# Tuning a minibinder against a Scardovia CRM domain protein

Our target is a CRM domain-containing protein from Scardovia, and the sequence here may be just one domain of it.

Target sequence: MTDFAQAPREDPTAGNPALPQDGFPQGDTASSPAPHLEPGRVRKPLTKSQIKSLRTLAQPLKPLVIIGKNNVTDAVANQVDQTLEGRELVKVQVLGESDVSSAEAAAALADRLHAAVISVMGKRAVLYRRSRRNDIDHIRLGV

The site we are looking at is a patch where helix meets strand, mixing small and hydrophobic side chains with a few charged ones. Against it we set a minibinder of 82 residues.

Starting binder: QNEYEEIIKRFIEIFEKYLEKMKDKKDSDEYKIFKSIYNALKNKLEKGAYVSIGYLISIIEILDNVNDEFGEELLEVLASYQ

The two are predicted to dock like this:
């Protein structure tokens, strides 16, 4: 009789169920090409240099969040939210047939969670959101 | 009425124009991204699904990262709706 010790894998279920809102204040005049729509406040746009830096950081990430044929569920959104609060970057993988789009899933998650879409490639997408926590190592977006 | 429904229709028209121009590049990641978003928008319109302004902004962000000219055209649609 051999003892089998279960490897500890914790679910990130101790997270906050409420979705974080509010990115940054912005003017509401539509005279410039920058994203400026209100009242659903536009997230501060990332520069192309910042996006490139985030893509480099995201390359070795494992797709910890898996999206099945049921699209973006509340459980998926909560898992993405918790990962963004802890790590500020998350790679998601969409499974199933060609009808399920990583671009659509990324757009829905980004809208719901106030995150930015960093990349969409094949069945994978990467999201970024600066965490509101002060007790983590924030990703430093360079000048 | 849902004013975003009219914006979705205008987005779809712009997507159809762009997809037709790029039909000889159907294997590119750019075409596949554009096509998948187009199909998603058509599905939301057909089902009468709610679409937030944030969802539309996220679409612009995705496409601006892929093709700046297309992202600007979509942004102009949103701005003109004000």
């Amino acid at each position: 009789m051999t003892d089998f010790a279960q490897a500890p894998r914790e679910d990130p279920t101790a997270g906050n169920p409420a979705l974080p809102q509010d990115g940054f204040p912005q003017g509401d005049t539509a005279s410039s090409p920058a994203p400026h729509l209100e009242p659903g406040r536009v997230r501060k746009p990332l520069t192309k240099s910042q996006i490139k830096s985030l893509r480099t950081l995201a390359q070795p990430l494992k797709p910890l969040v898996i999206i099945g044929k049921n699209n973006v569920t509340d459980a998926v959104a909560n898992q993405v939210d918790q990962t963004l609060e802890g790590r500020e970057l998350v790679k998601v993988q969409v499974l199933g047939e060609s009808d399920v789009s990583s671009a659509e899933a990324a757009a829905a998650l980004a809208d719901r969670l106030h995150a930015a879409v960093i990349s969409v490639m094949g069945k994978r997408a990467v999201l970024y959101r600066r965490s509101r926590r002060n007790d983590i190592d924030h990703i430093r977006l360079g000048v | 009425q849902n004013e975003y429904e009219e914006i979705i229709k205008r987005f779809i028209e712009i997507f159809e124009k762009y997809l037709e121009k790029m039909k000889d590049k159907k294997d590119s990641d750019e075409y596949k991204i554009f096509k998948s978003i187009y199909n998603a928008l058509k599905n939301k319109l057909e089902k009468g699904a709610y679409v937030s302004i944030g969802y539309l902004i996220s679409i612009i962000e995705i496409l601006d990262n892929v093709n700046d000219e297309f992202g600007e055209e979509l942004l102009e649609v949103l701005a003109s709706y004000q």

All structures here are computed, and every effect on binding is an estimate that no experiment has checked. Each variant is compared with the parent, the best design so far, and replaces it only by ranking higher. At the outset, the binder has no reliable placement on the target.

## 1. I62W

We begin in the binder's third helix with I62W, which ranks lower than the parent. Tryptophan adds a large aromatic surface, but neither design settles into a dependable pose, so there are no contacts to explain the drop.

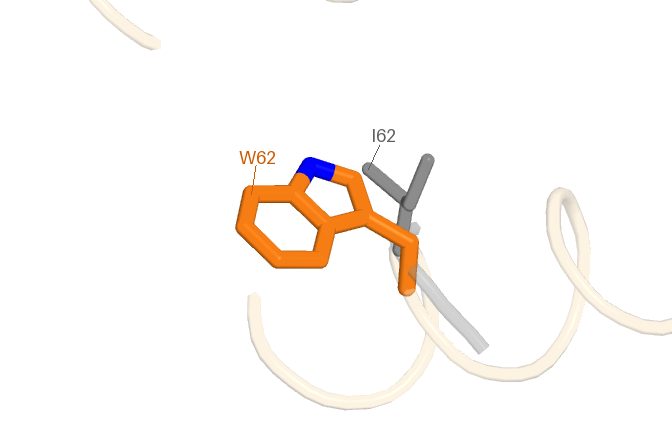
I62W, with no target residue near enough to draw; throughout the close-ups, old side chains are gray, new ones orange and target residues blue. In every panel, a dashed line is a polar contact in that particular model; the text counts only contacts that most of the models share.

## 2. G54R and I62M

The pair G54R and I62M, both in helix 3, is predicted to diminish binding. One substitution adds a long, positive side chain, and the other trades a branched hydrophobe for a flexible one. The pose stays uncertain, and we cannot separate their effects.

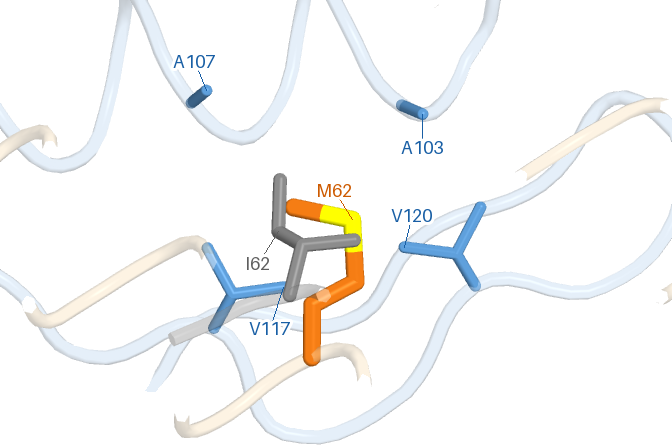
I62M beside target residues A103, A107, V117 and V120.

## 3. Y55K

With Y55K, also in helix 3, the design is expected to be a weaker binder. An aromatic ring gives way to a charged chain, but with no trustworthy placement before or after, we cannot point to a lost contact.

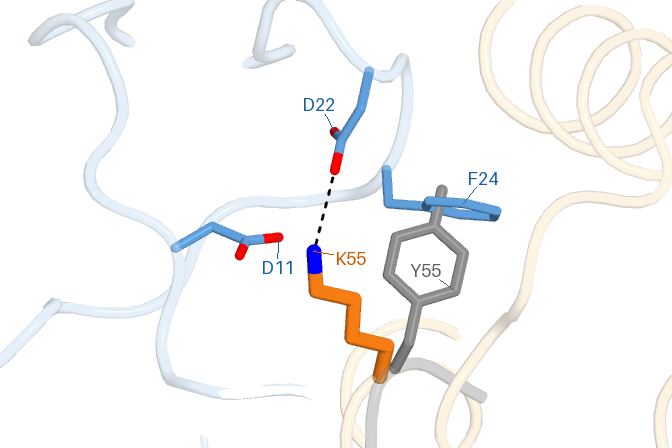
Y55K with target residues D11, D22 and F24, the old binder laid onto the new pose.

## 4. N65S

Next in helix 3 comes N65S, and the modelled interface improves. The binder now takes a definite position, with S65 just brushing the target's R55, I118, S119 and V120. Serine is shorter than asparagine yet still polar, which may let the helix sit close to the target's strand. This variant becomes the parent.

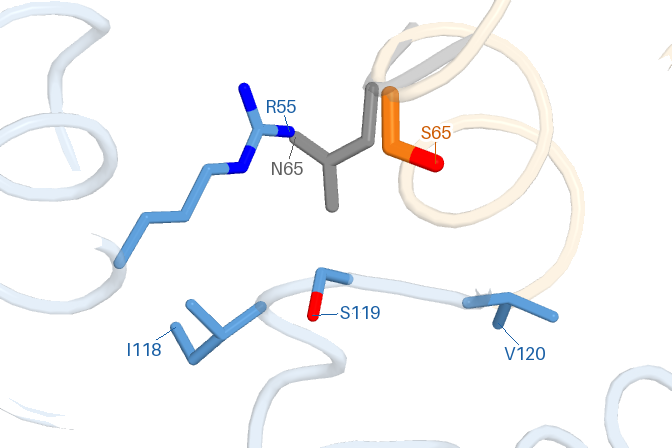
N65S with target residues R55, I118, S119 and V120, the old binder laid onto the new pose.

## 5. E61Q and Y81H

Combining E61Q in helix 3 with Y81H in helix 4 is predicted to be harmful. In the parent, E61 forms a salt bridge with the target's R43, rests against A116 and V117, and hydrogen-bonds to the V117 backbone. The binder's Y81 has no lasting contact. The variant loses its defined pose, but with two substitutions we cannot pin that on the missing charge.

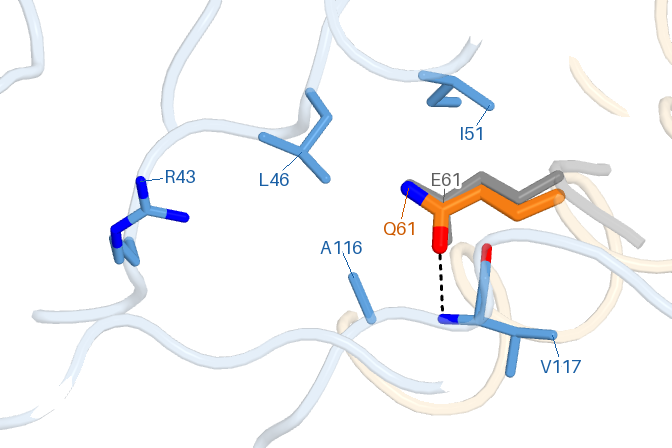
E61Q among target residues R43, L46, I51, A116 and V117.

## 6. L78Q and A79I

Two substitutions in helix 4, L78Q and A79I, are predicted to be harmless, ranking about level with the parent. Neither position engages the target steadily, before or after, which may be why the changes in polarity and size pass unnoticed. We keep the parent as it is.

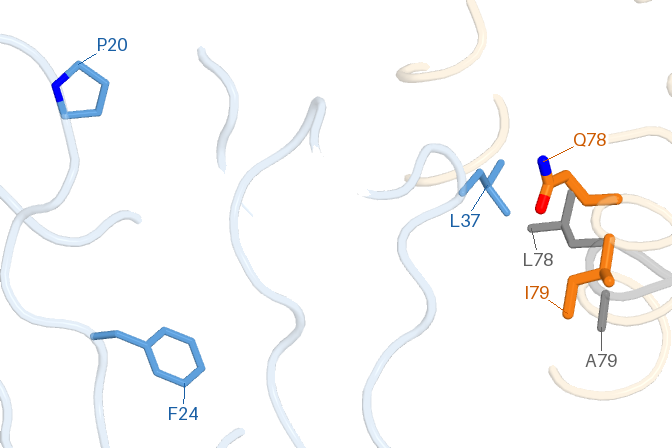
L78Q and A79I with target residues P20, F24 and L37.

## 7. Q82L

At the binder's very end, Q82L ranks lower. The glutamine has no persistent partner on the target, yet with a hydrophobic leucine there the placement becomes unreliable. The contacts do not account for this.

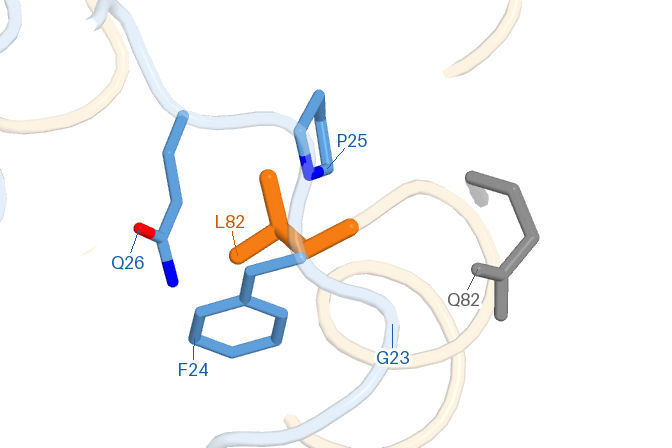
Q82L with target residues G23, F24, P25 and Q26, the variant laid onto the parent's pose.

## 8. A40Y

We move to helix 2 for A40Y, where the modelled interface deteriorates sharply. The parent's A40 lies against the target's E104, and with tyrosine no clear pose remains. A likely reading is that a gap suited to a methyl group cannot take a whole ring.

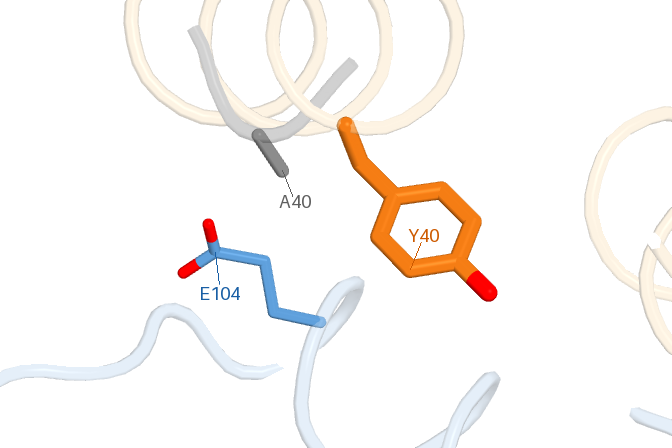
A40Y next to the target's E104.

## 9. Y81W

Back in helix 4, Y81W is expected to give a weaker binder. Y81 makes no regular contact, so the interface does not explain why the larger ring unsettles the pose. It does show that a change at position 81 alone can cost something, another reason for caution about blaming E61Q in variant 5.

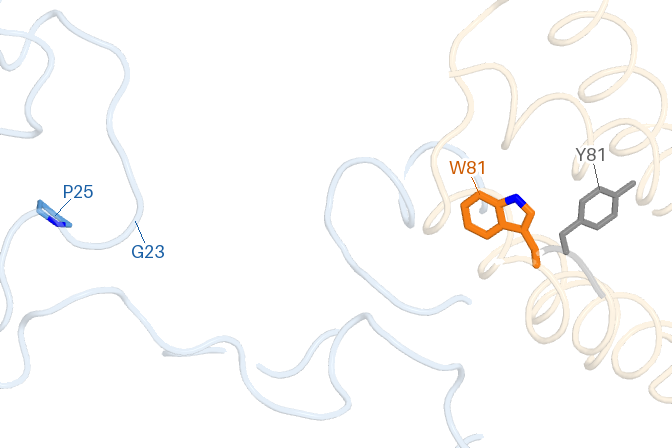
Y81W near target residues G23 and P25.

## 10. S65A and L78V

Together, S65A in helix 3 and L78V in helix 4 rank far lower. The parent's S65 grazes the target's R55 and the strand from I118 to V120, while L78 holds no steady contact. The variant has no secure placement. Losing the serine hydroxyl is a plausible cause, since position 78 accepted glutamine in variant 6, but this pair does not isolate it.

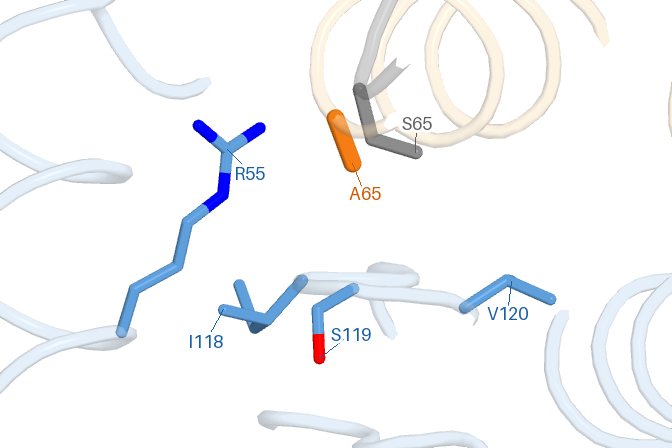
S65A with target residues R55, I118, S119 and V120.

## 11. S52K and I57E

S52K, in the loop before helix 3, and I57E, within that helix, are predicted to diminish binding greatly. In the parent, S52 hydrogen-bonds to the target's D111, and I57 lightly touches its R43. On paper, each new charge complements its neighbor, yet the pose dissolves. Opposite charges may count for little without suitable geometry, though either substitution could be responsible.

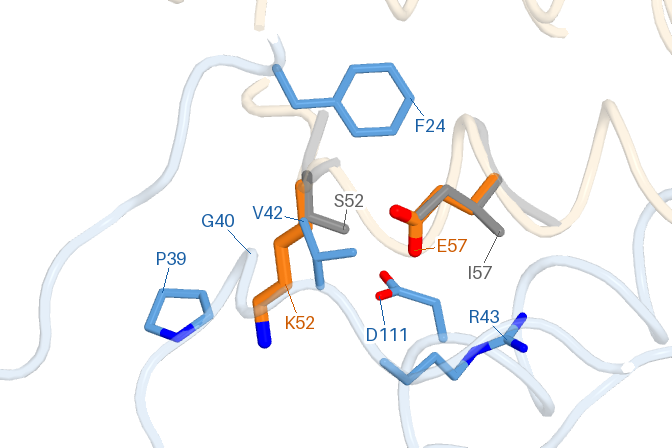
S52K and I57E with target residues including R43 and D111, the variant laid onto the parent's pose.

## 12. I57W

With I57W alone, the design is expected to be a much weaker binder. Isoleucine only skims the target's R43, and although tryptophan can stack against arginine, no dependable pose emerges. So faint a contact explains little; perhaps the ring crowds its surroundings.

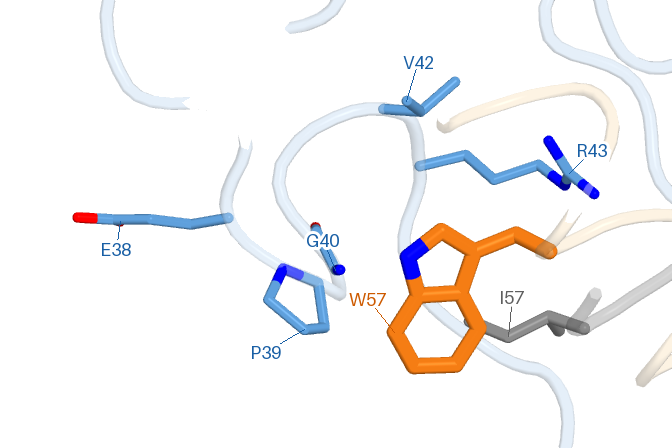
I57W with target residues E38, P39, G40, V42 and R43.

## 13. I37Q

In helix 2, I37Q is predicted to be very harmful. The parent's I37 sits against the target's A103, one nonpolar side chain on another. With glutamine the binder loses its placement, possibly because an amide finds no hydrogen-bonding partner on an alanine side chain.

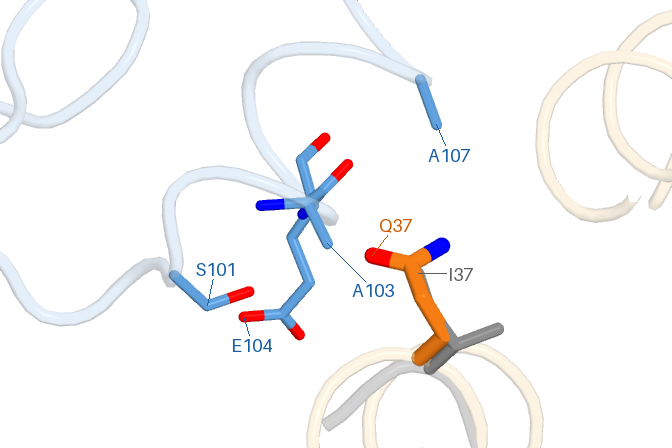
I37Q with target residues S101, A103, E104 and A107, the variant laid onto the parent's pose.

## 14. I37S

At the same position, I37S ranks lower, though by less than glutamine does. Again the pose is uncertain, and the contact with the target's A103 cannot be counted on. Two polar side chains of different lengths both lose ground, suggesting that this spot prefers a hydrophobe.

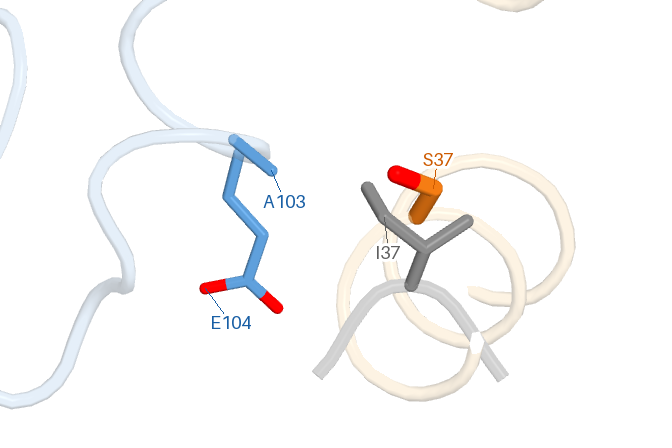
I37S beside target residues A103 and E104.

## 15. I62Y

We return to helix 3 with I62Y, and the modelled interface deteriorates badly. The parent's I62 nestles among the target's A103, A107, V117 and V120, a nonpolar patch between helix and strand. Tyrosine leaves no convincing pose. Its ring is probably too large, a reading that also fits tryptophan in variant 1.

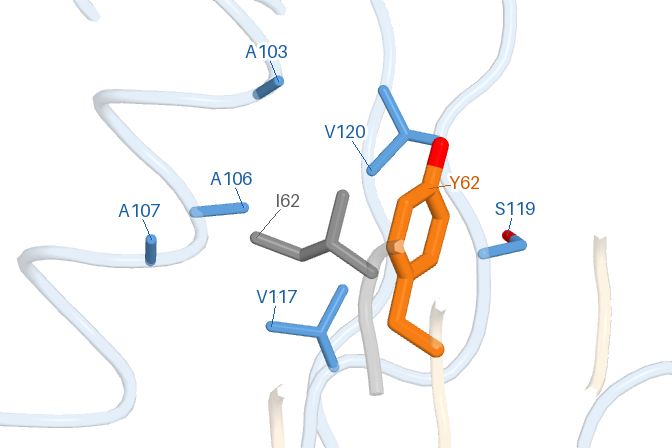
I62Y among target residues A103, A106, A107, V117, S119 and V120.

## 16. E61F

One residue back, E61F ranks far below the parent. Phenylalanine can form neither glutamate's salt bridge to the target's R43 nor its hydrogen bond to the V117 backbone, and the placement becomes doubtful. An exposed strand edge may need a polar partner, and the ring's bulk could also interfere.

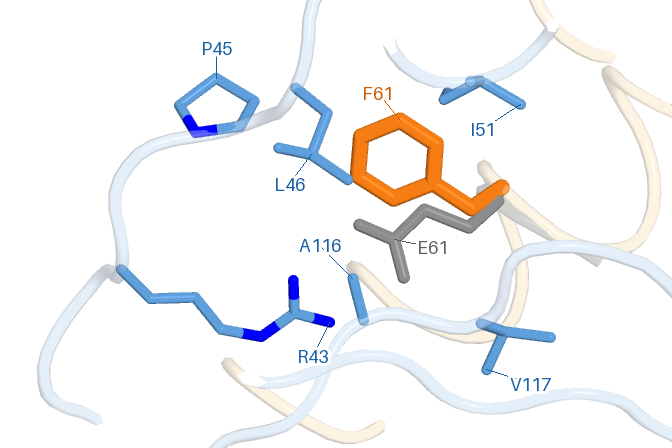
E61F with target residues including R43, A116 and V117, the variant laid onto the parent's pose.

## 17. I62V

I62V is predicted to boost binding. Valine meets the same target residues as isoleucine, A103, A107, V117 and V120, while the binder's I37 gains a contact with the target's E104. Being one carbon smaller may let the binder settle more snugly, consistent with the poorer results for bulky rings here. The new parent carries N65S and I62V.

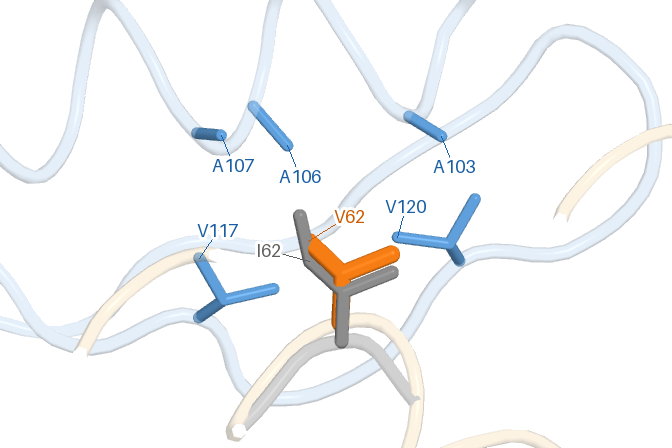
I62V among target residues A103, A106, A107, V117 and V120.

## 18. S36E

For S36E, in helix 2, the prediction is a much weaker binder. The parent's S36 hydrogen-bonds to the target's S101, and the variant has no settled pose. Glutamate may be too long to reproduce that bond, and it could be repelled by the target's nearby E104.

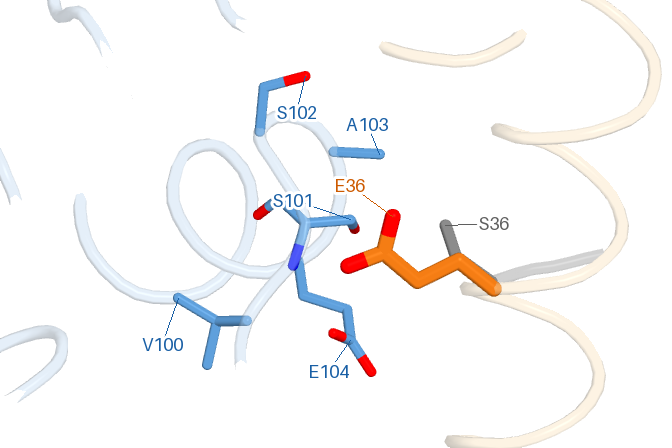
S36E with target residues V100 through E104, the variant laid onto the parent's pose.

## 19. S58A and E61Q

With S58A and E61Q, both in helix 3, the modelled interface improves greatly. A58 lies against the target's A107, as serine did. Q61 keeps the contacts with A116 and V117 and the hydrogen bond to the V117 backbone, but gives up the salt bridge to R43. The binder's I37 also loses its contact with E104.

Alanine favors helices and may suit its nonpolar neighbor better, while glutamine's amide is a natural partner for a strand edge. Neither substitution is tested alone, so the credit is shared. We do learn that this design can do without the salt bridge, and that E61Q fares differently in different company. Both substitutions are kept.

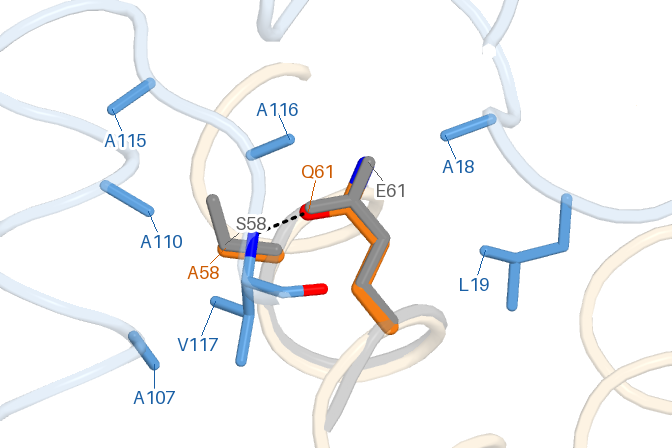
S58A and E61Q with target residues including A107, A116 and V117, the old binder laid onto the new pose.

## What this target wants from a binder

The best design is variant 19, carrying S58A, E61Q, I62V and N65S. It ranks far above the start, and its interface is predicted with confidence.

Final binder: QNEYEEIIKRFIEIFEKYLEKMKDKKDSDEYKIFKSIYNALKNKLEKGAYVSIGYLIAIIQVLDSVNDEFGEELLEVLASYQ

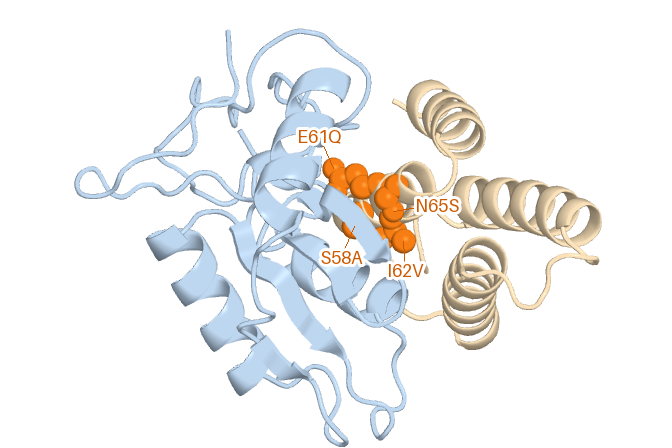
The final complex, with the target pale blue, the binder pale orange and the side chains that differ from the start as orange spheres.

The predictions favor a compact, nonpolar center. In the binder's helix 3, V62 meets the target's A103, V117 and V120, A58 meets A107, and Y55 covers A107 and D111. From helix 2, I33 reaches A103 and V120, I37 rests on A103, and little A40 fits against E104.

Around that center, they favor neutral polar side chains that hydrogen-bond. The binder's Q61 and S65 bond to the target's backbone at V117 and V120, with S65 also lying against S119. S36 pairs with the target's S101, and S52 with D111, which also bonds to the backbone of the binder's Y55. One charged residue, the binder's D29, bonds to the target's G122 backbone, though neither it nor I33 is ever varied.

What the predictions discourage is aromatic bulk at binder positions 40, 57, 61 and 62, polar side chains at 37, and glutamate at 36. Even changes at 81 and 82, which lack steady contacts, rank lower for reasons we cannot see. Above all, the models favor small hydrophobes against this target's alanines and valines, with modest polar groups along its strand edge.